# Mutating an antibody Fv against a Dabb family protein

A helix-borne lysine marks this site, meeting an aspartate, a tyrosine and the framework backbone of the starting antibody. The target is a Dabb family protein from Balneolales, possibly a single domain of it. All structures and binding effects here come from computational prediction, not from experiments.

Target: MILHSVFFYLKKDAPENTAEEMQKDIKEKLSKIDSVKTIWAGPPEGIDRDVVDNDYTMSLHAQFEDLAALQRYQSDPLHVAFVEKYKPAFQEIRVFDTRIS

Starting Fv: VH: DVQLVESGGGLVQPGGSRKLSCAASGFTFSNYEMHWVRQAPEKGLEWVAYISKDGSKKYYADTVKGRFTISRDNPKNTLFLQMTSLRSEDTAMYYCARFDNSGNSLRRPMDVWGAGTTVTVSS VL: DIQLTQSPASLAVSLGQRVTISCRASESVLDSFVYLLQWYQQKPGQPPKLLIYADSYLYSGVPARFSGSGSGTDFSLNIHPVEEDDIAMYFCQQTASLPYTFGGGTKLEIK

A model of the two together, with the target as the first chain:
Amino acid sequence: MILHSVFFYLKKDAPENTAEEMQKDIKEKLSKIDSVKTIWAGPPEGIDRDVVDNDYTMSLHAQFEDLAALQRYQSDPLHVAFVEKYKPAFQEIRVFDTRIS
Amino acid sequence: DVQLVESGGGLVQPGGSRKLSCAASGFTFSNYEMHWVRQAPEKGLEWVAYISKDGSKKYYADTVKGRFTISRDNPKNTLFLQMTSLRSEDTAMYYCARFDNSGNSLRRPMDVWGAGTTVTVSS
Amino acid sequence: DIQLTQSPASLAVSLGQRVTISCRASESVLDSFVYLLQWYQQKPGQPPKLLIYADSYLYSGVPARFSGSGSGTDFSLNIHPVEEDDIAMYFCQQTASLPYTFGGGTKLEIK
Repeated sequence: MILHSVFFYLKKDAPENTAEEMQKDIKEKLSKIDSVKTIWAGPPEGIDRDVVDNDYTMSLHAQFEDLAALQRYQSDPLHVAFVEKYKPAFQEIRVFDTRIS
Repeated sequence: DVQLVESGGGLVQPGGSRKLSCAASGFTFSNYEMHWVRQAPEKGLEWVAYISKDGSKKYYADTVKGRFTISRDNPKNTLFLQMTSLRSEDTAMYYCARFDNSGNSLRRPMDVWGAGTTVTVSS
Repeated sequence: DIQLTQSPASLAVSLGQRVTISCRASESVLDSFVYLLQWYQQKPGQPPKLLIYADSYLYSGVPARFSGSGSGTDFSLNIHPVEEDDIAMYFCQQTASLPYTFGGGTKLEIK
């Protein structure tokens, strides 16, 4: 099983409500993709410690059965539509894929 | 100063062999995947070969598979392309290029290229 | 293999005009949230230079008159305003899947 974690760093000039719209779309649209086991999104908690990265704007965390399931998610029309809508706002994206038993 | 410098080109007869080198400086060579890309005269760009950071994975274009071997010497900051069974179609400028596969951020593939070295296969 | 089709093969424009060069991929170059499509400039006798990476991101030191965009499998390089220094060949490239492939190139000339 794969935990797919994505941290979005938005451009400073992105529309003010972009992160909130992303969170809503992840919850309501990406969650409907058949290969997604679980999915959730949220902003940084903001814990003030040197080792904590609070610079990202929104994160996405999703579980998939295997690599094939993750690939079906990435090619799904709902996922493509999400990318097309929000990519003008992305400054940096960090992706971590974790093997979980 | 980030720099890649190719050498070892020249004139070679069909069926001959040639070993190209690419010397890297100004960056941590072992942190980068490396590629060879070639360009025939007045033609487009053709990817030739790839090697992983530690040299354990290698891939080749179908046009050179079985004839070309990519390798690297990380302590010496040097990339190699061993070419054998050369054909007239292999005549090209050969470039080495680095590829930053460090991460989970928007990475910049092939951001640094050498100036190239010419291989001419002619009878 | 992912084939990239560039158009036009060549064009000539006046200084200050807008140029749009197209690149069409035979299949998706999307990897997660990123389109892995680059644009390079190549002047005579020089190696390619990276202009745009990940479809629309401007490489450091590249003038802001260059921009990239794309939707689905259709990508564009835009130059506005065109300057004399922009006389070059332009290539798109995908890095979504090996073998990495390049478009056939577009030659830009100034009238």

H: and L: mark the binder's heavy and light chains, numbered sequentially rather than by an antibody scheme; target residues have no prefix. Each round mutates the reference, the best design so far.

At the start, CDR-L1 lies against helix and strand residues, CDR-L2 meets Lys87 and Phe90, and CDR-H3 pairs with the strand at Ile93.

## 1. H:Asn104 to Ser

H:Asn104, in CDR-H3, only grazes Ile93 and Arg94. Judged against the reference, serine confers essentially no change in predicted binding.

Serine brushes the same residues and Glu92. Neither small polar side chain engages firmly, which probably explains the tie. The reference stays.

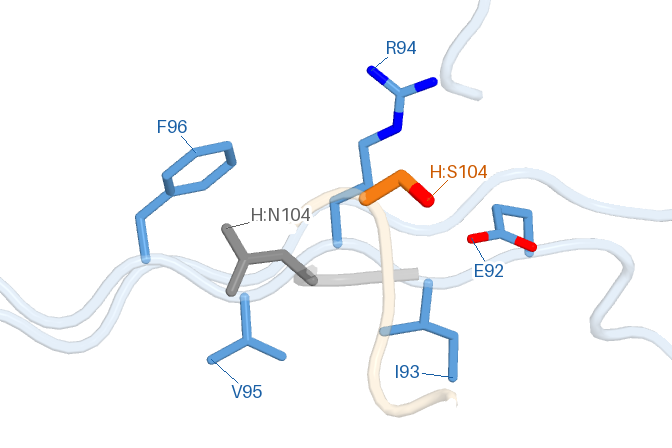
H:Asn104 to Ser near Glu92, Ile93 and Arg94, with the old side chain gray, the new one orange and target residues blue. Dashes in these pictures mark polar contacts in a single prediction; the description keeps to bonds found in a majority of the models.

## 2. L:Phe33 to Tyr

L:Phe33, in CDR-L1, sits in a pocket formed by strand residues Val6 and Phe8 and helix residues His79, Phe82 and Val83. Binding-wise, the tyrosine variant is predicted to be greatly improved.

The ring keeps its packing, while the added hydroxyl hydrogen-bonds to His4 and Tyr73. The pocket appears to offer polar partners that phenylalanine cannot use. This becomes the reference.

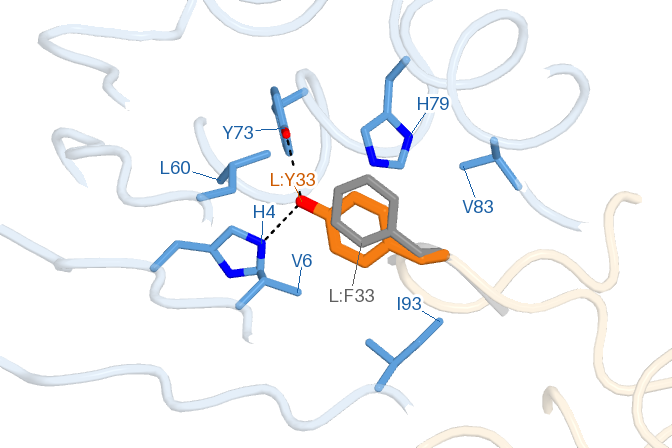
L:Phe33 to Tyr among His4, Val6, Tyr73, His79 and Val83.

## 3. L:Tyr33 to Ser

L:Tyr33 fills that pocket and bonds to His4 and Tyr73. Here's what serine does to this binder: it sharply lowers predicted affinity.

No reliable bound arrangement emerges. Serine has a hydroxyl, but presumably lacks the bulk to fill the pocket and the reach to find those partners. Tyrosine stays.

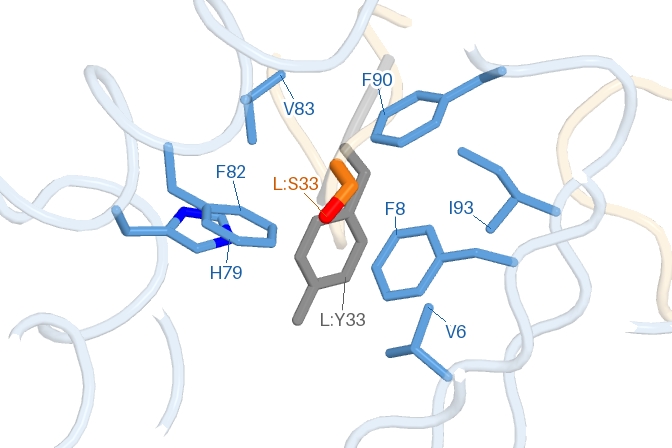
L:Tyr33 to Ser beside Val6, Phe8, His79, Phe82 and Val83.

## 4. L:Tyr33 to Phe and L:Tyr57 to Asn

L:Tyr33 occupies the pocket. L:Tyr57, in CDR-L2, rests on Phe90 and hydrogen-bonds to the backbones of Lys87 and Phe90. Versus the reference, the pair is predicted to bind worse.

Phenylalanine packs but loses the bonds to His4 and Tyr73, while asparagine hardly reaches Phe90. H:Ser105 also loses its side-chain bond to Ile93. Round 2 suggests the missing hydroxyl is costly, leaving asparagine's share unknown. Neither is kept.

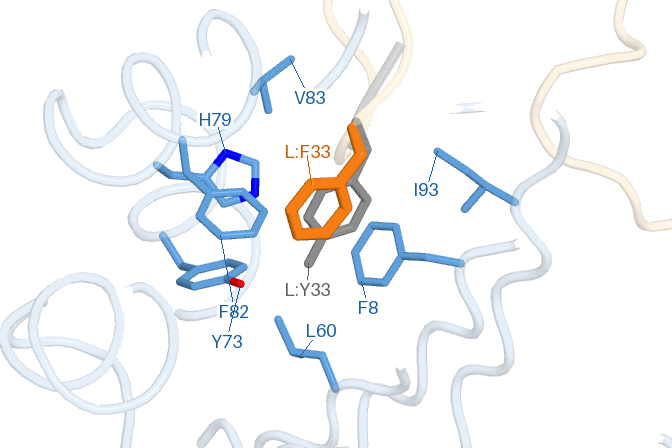
L:Tyr33 to Phe among Phe8, Tyr73, His79, Phe82 and Val83.

## 5. L:Tyr35 to Val and L:Tyr57 to Trp

L:Tyr35, in CDR-L1, lies against Glu84 and Lys87 and hydrogen-bonds to Glu84. L:Tyr57 holds the Lys87 and Phe90 backbones. Judged against the reference, these mutations confer greatly diminished predicted binding.

The complex cannot be placed with confidence. Both hydroxyls are gone; valine may be too short and tryptophan too bulky, but their effects cannot be separated. Both tyrosines stay.

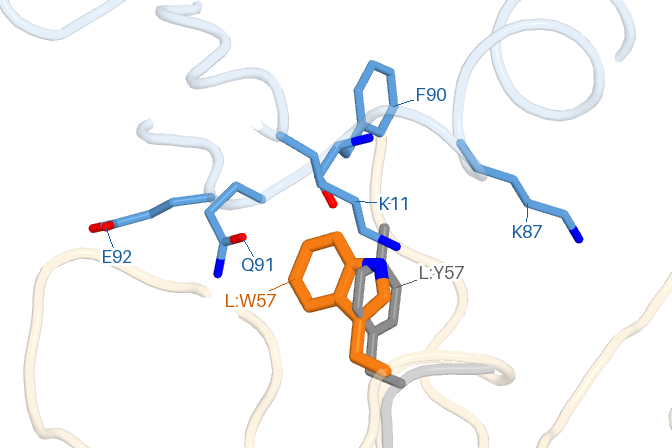
L:Tyr57 to Trp near Lys11, Lys87, Phe90 and Gln91.

## 6. L:Leu30 to Ala and L:Tyr33 to Ile

L:Leu30, in CDR-L1, lightly touches Gln74, His79, Val80 and Val83, beside the pocket holding L:Tyr33. Binding-wise, the variant is predicted to be severely impaired.

Its placement is too uncertain to read contacts. Isoleucine is hydrophobic but offers neither a flat ring nor a hydroxyl, a plausible cause, though alanine may contribute. The reference stands.

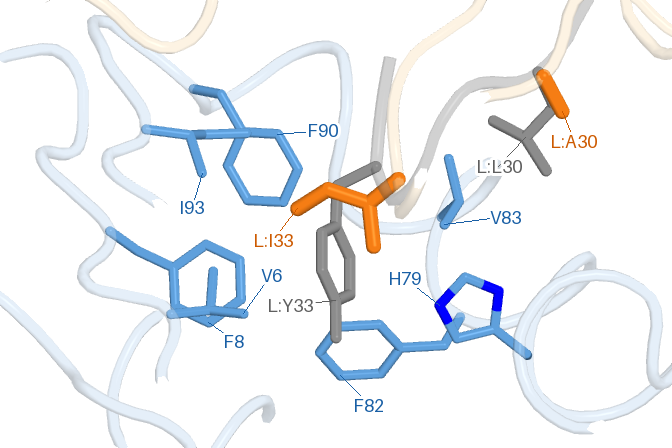
L:Tyr33 to Ile and L:Leu30 to Ala near Phe8, His79, Phe82 and Val83.

## 7. L:Ser32 to Asp and L:Leu36 to Ala

Within CDR-L1, L:Ser32 hydrogen-bonds to Gln74, while L:Leu36 has no consistent target contact. Here's what the pair does to this binder: it raises predicted affinity.

Aspartate packs against Gln74 in place of the hydrogen bond, and alanine stays off the target. These contacts do not explain the gain, and this round cannot credit either mutation. Both enter the reference.

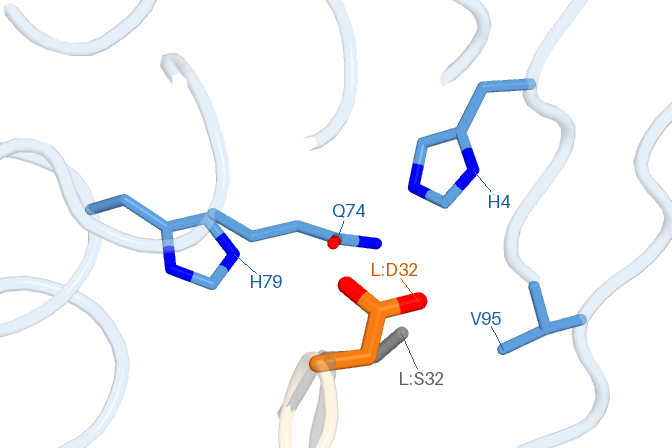
L:Ser32 to Asp near His4, Gln74, His79 and Val95.

## 8. H:Ser105 to Gly and H:Leu106 to Thr

In CDR-H3, H:Ser105 packs against Ile93 and bonds to its backbone through both main chain and side chain. H:Leu106 covers Phe90, Gln91 and Glu92. Versus the reference, the pair is expected to bind worse.

Glycine keeps only the main-chain bond, and threonine merely skims Ile93. Bonds from H:Ser102 to Arg94, H:Asn104 to Ile93 and L:Tyr57 to Lys87 vanish, despite some new light-chain packing. The smaller side chains probably loosen the loop's hold on the strand. Neither is kept.

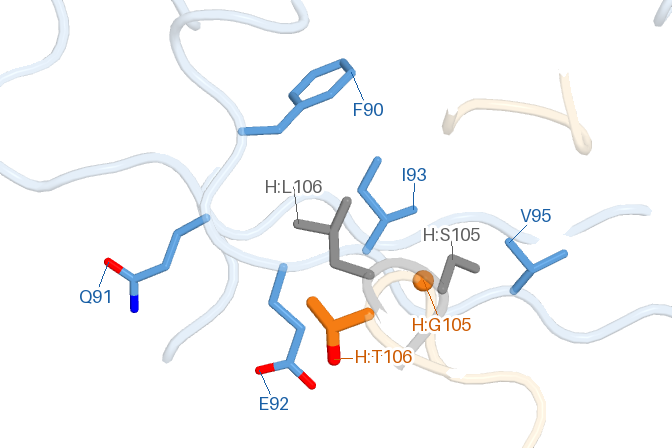
H:Leu106 to Thr and H:Ser105 to Gly along Phe90, Gln91, Glu92 and Ile93.

## 9. L:Tyr33 to Gly and L:Tyr57 to Phe

L:Tyr33 fills the pocket, and L:Tyr57 bonds to the backbone at Lys87 and Phe90. Judged against the reference, these mutations confer much weaker modelled binding.

No dependable complex results. Glycine leaves nothing to fill the pocket, which by analogy with round 3 could be enough; the cost of removing the L:Tyr57 hydroxyl is unresolved. The reference stays.

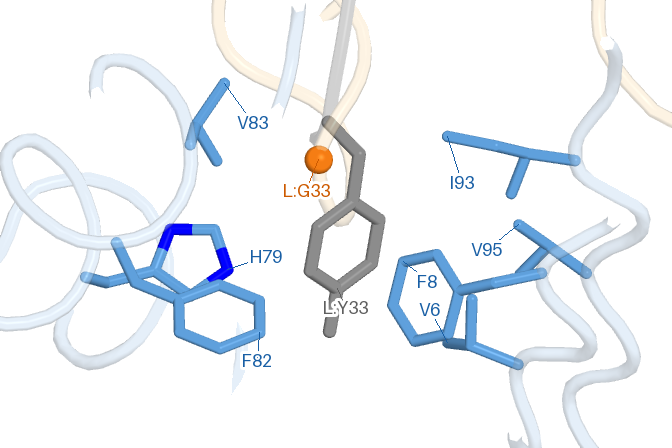
L:Tyr33 to Gly beside Val6, Phe8, His79, Phe82 and Val83.

## 10. H:Arg107 to Ile

H:Arg107, in CDR-H3, makes no lasting contact with the target. Binding-wise, the isoleucine variant is predicted to be impaired.

Isoleucine makes none either, but its neighbours change. H:Ser102 loses its backbone bond to Arg94, and H:Asn104 gives up Glu92 and Ile93 to lean on Arg94. The effect is probably indirect, through loop shape. Arginine stays.

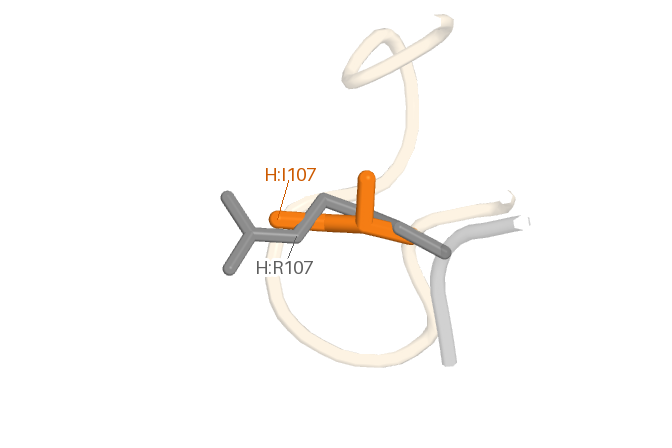
H:Arg107 to Ile, with no target residue close enough to draw.

## 11. L:Asp32 to Asn and L:Tyr33 to Asn

L:Asp32 rests against Gln74, next to L:Tyr33 in the pocket. Here's what two asparagines do to this binder: they lower predicted affinity steeply.

The binding mode becomes uncertain. A short polar amide is likely a poor substitute for a ring among hydrophobic walls, and this obscures any effect of neutralising L:Asp32. Neither is kept.

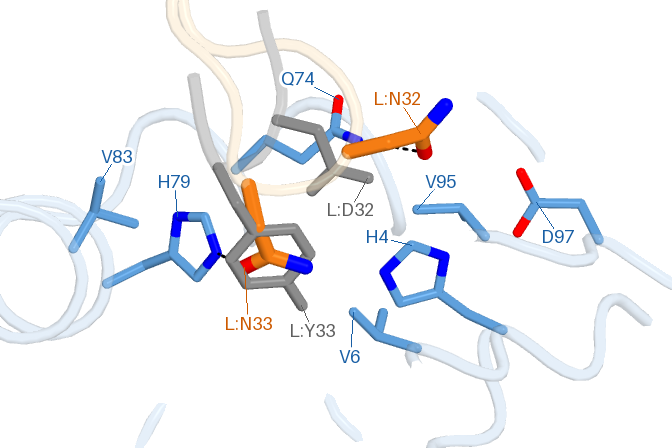
L:Tyr33 to Asn and L:Asp32 to Asn near His4, Val6, Gln74 and His79.

## 12. L:Asp32 to Ser

This mutation undoes half of round 7, replacing the aspartate against Gln74 while keeping L:Ala36. Versus the reference, serine is predicted to bind worse.

Serine makes only glancing contacts around Gln74. Farther away, H:Ser102 releases Arg94 and H:Leu106 leaves Phe90. Aspartate therefore helps in this background, perhaps by seating CDR-L1 better, and it stays.

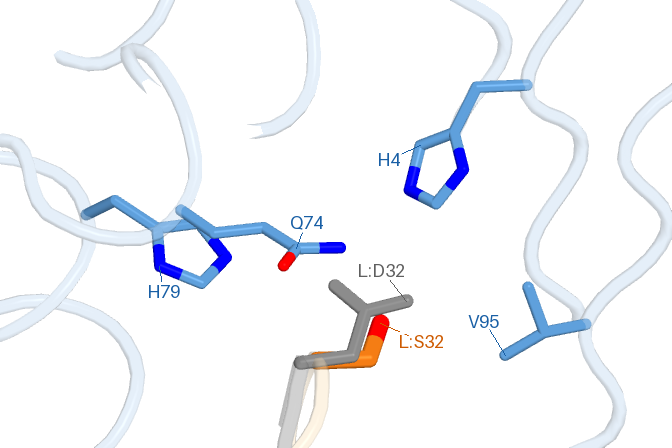
L:Asp32 to Ser near His4, Gln74, His79 and Val95.

## 13. L:Leu30 to Ile

L:Leu30 now packs against both Val80 and Val83 on the helix. Judged against the reference, isoleucine confers diminished predicted binding.

It retains Val80 but loses Val83. L:Asp32 trades its packing for hydrogen bonds to Gln74 and His79, and L:Ser71 bonds to Glu84, while H:Ser102 and H:Leu106 lose Arg94 and Phe90 respectively. Branching nearer the backbone seems to span the valines less well. Leucine stays.

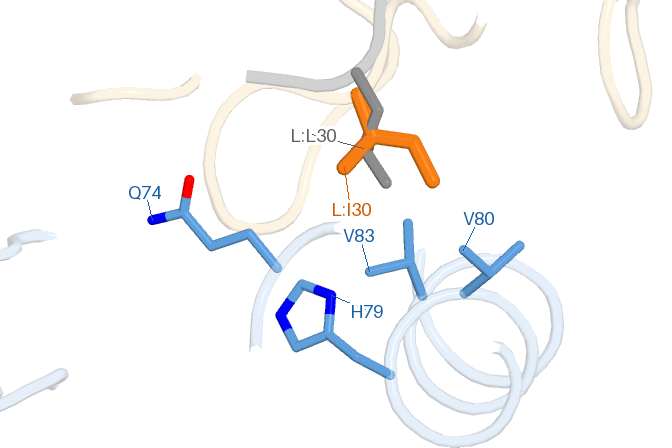
L:Leu30 to Ile beside Gln74, His79, Val80 and Val83.

## 14. H:Pro109 to Thr and L:Leu98 to Pro

Neither H:Pro109 in CDR-H3 nor L:Leu98 in CDR-L3 touches the target consistently. Binding-wise, the variant is predicted to be improved.

The new residues also stay clear, so contacts offer no explanation. Proline restricts the backbone, and removing one while adding another may adjust the loops favourably. Both mutations enter the reference, with their individual shares unknown.

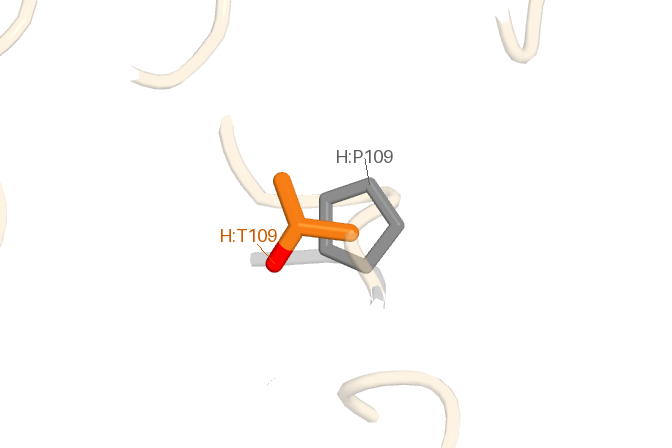
H:Pro109 to Thr, with no target residue near enough to show.

## 15. H:Asn104 to Arg

In this reference, H:Asn104 packs against Glu92 and hydrogen-bonds to the Ile93 backbone. Here's what arginine does to this binder: it lowers predicted affinity.

Arginine forms a salt bridge with Glu92 but brings its positive charge close to Arg94. Its own bond to Ile93 is absent, H:Ser105 loses its side-chain bond and packing there, and H:Ser102 releases Arg94. Repulsion and bulk probably outweigh the salt bridge. Asparagine stays.

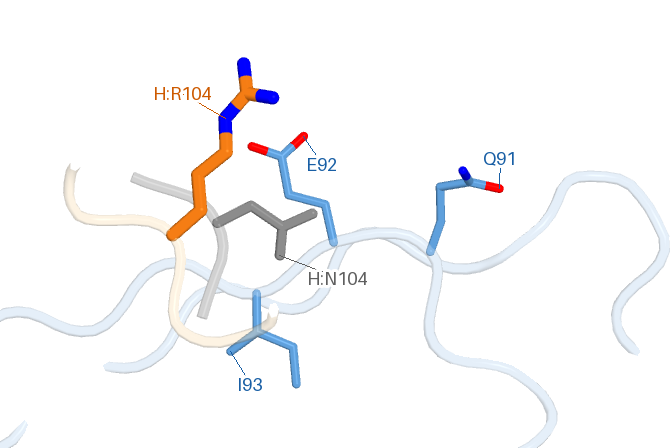
H:Asn104 to Arg beside Gln91, Glu92 and Ile93.

## 16. H:Ser105 to Asp and L:Leu30 to Val

H:Ser105 bonds to the Ile93 backbone, and L:Leu30 spans Val80 and Val83. Versus the reference, the pair is expected to bind worse.

Aspartate keeps the main-chain pairing and packs against Ile93 and Val95, but lacks serine's side-chain bond. Valine reaches only Val83. As in round 13, L:Asp32 switches to hydrogen bonding and H:Ser102 releases Arg94. Either mutation could be responsible, and neither is kept.

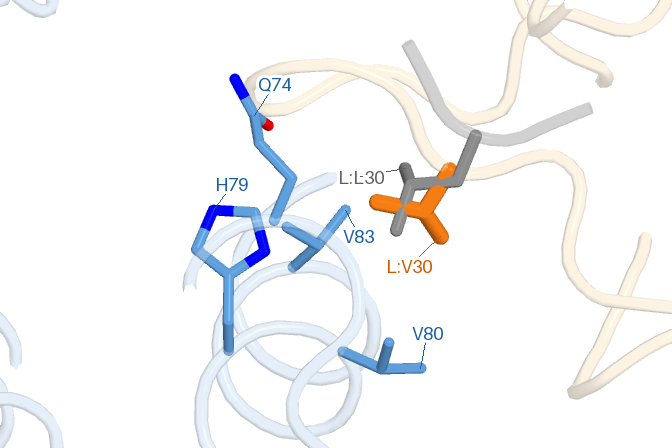
L:Leu30 to Val beside Gln74, His79, Val80 and Val83.

## 17. L:Asp32 to Glu and L:Tyr33 to Thr

L:Asp32 lies against Gln74, and L:Tyr33 reaches through the pocket to His4 and Tyr73. Judged against the reference, these mutations confer greatly diminished predicted binding.

Threonine packs only against Phe8 and Val83, without either hydrogen bond. The longer glutamate approaches the like-charged Asp97, and L:Leu30 gains a backbone bond to Gln74. An underfilled pocket and repulsion may both contribute. The reference stands.

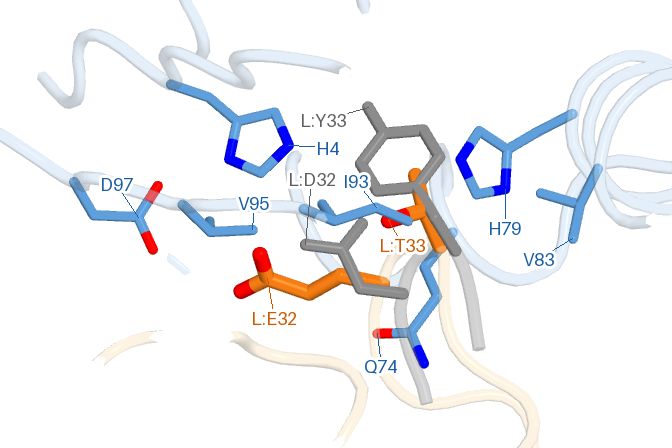
L:Tyr33 to Thr and L:Asp32 to Glu near His4, Gln74, Val83 and Asp97.

## What this target wants

The best design is the reference from round 14, carrying L:Ser32 to Asp, L:Phe33 to Tyr, L:Leu36 to Ala, L:Leu98 to Pro and H:Pro109 to Thr. It is predicted to bind far better than the start, with a confidently modelled interface.

Final Fv: VH: DVQLVESGGGLVQPGGSRKLSCAASGFTFSNYEMHWVRQAPEKGLEWVAYISKDGSKKYYADTVKGRFTISRDNPKNTLFLQMTSLRSEDTAMYYCARFDNSGNSLRRTMDVWGAGTTVTVSS VL: DIQLTQSPASLAVSLGQRVTISCRASESVLDDYVYALQWYQQKPGQPPKLLIYADSYLYSGVPARFSGSGSGTDFSLNIHPVEEDDIAMYFCQQTASPPYTFGGGTKLEIK

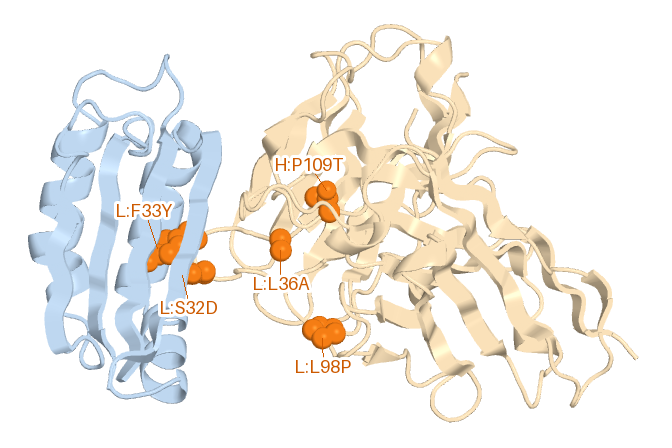
The whole final complex, with the target pale blue, the binder pale orange and side chains that differ from the start as orange spheres.

Above all, the predictions favor L:Tyr33, with a ring to fill the pocket of Val6, Phe8, His79, Phe82 and Val83 and a hydroxyl for His4 and Tyr73. Every variant without an aromatic ring there fares far worse. Nearby, they favor L:Leu30 over isoleucine for spanning Val80 and Val83, and L:Asp32 over serine against Gln74.

Around Glu84, Lys87 and Phe90, they favor keeping L:Tyr35 and L:Tyr57, although these were only changed alongside other residues. The L:Asp55 salt bridge and L:Gly70 backbone bond to Lys87 persist but are untested.

Along the strand, they favor a small polar residue at H:104, with H:Ser105 bonded to Ile93 and H:Leu106 against Phe90 and Gln91. The backbone bond from H:Ser102 to Arg94 disappears in many variants with weaker predicted binding.

The predictions argue against placing positive charge beside Arg94 and, more tentatively, extending negative charge toward Asp97. They also caution against treating non-contacting loop residues as free to change: they favor keeping H:Arg107, and H:Thr109 together with L:Pro98.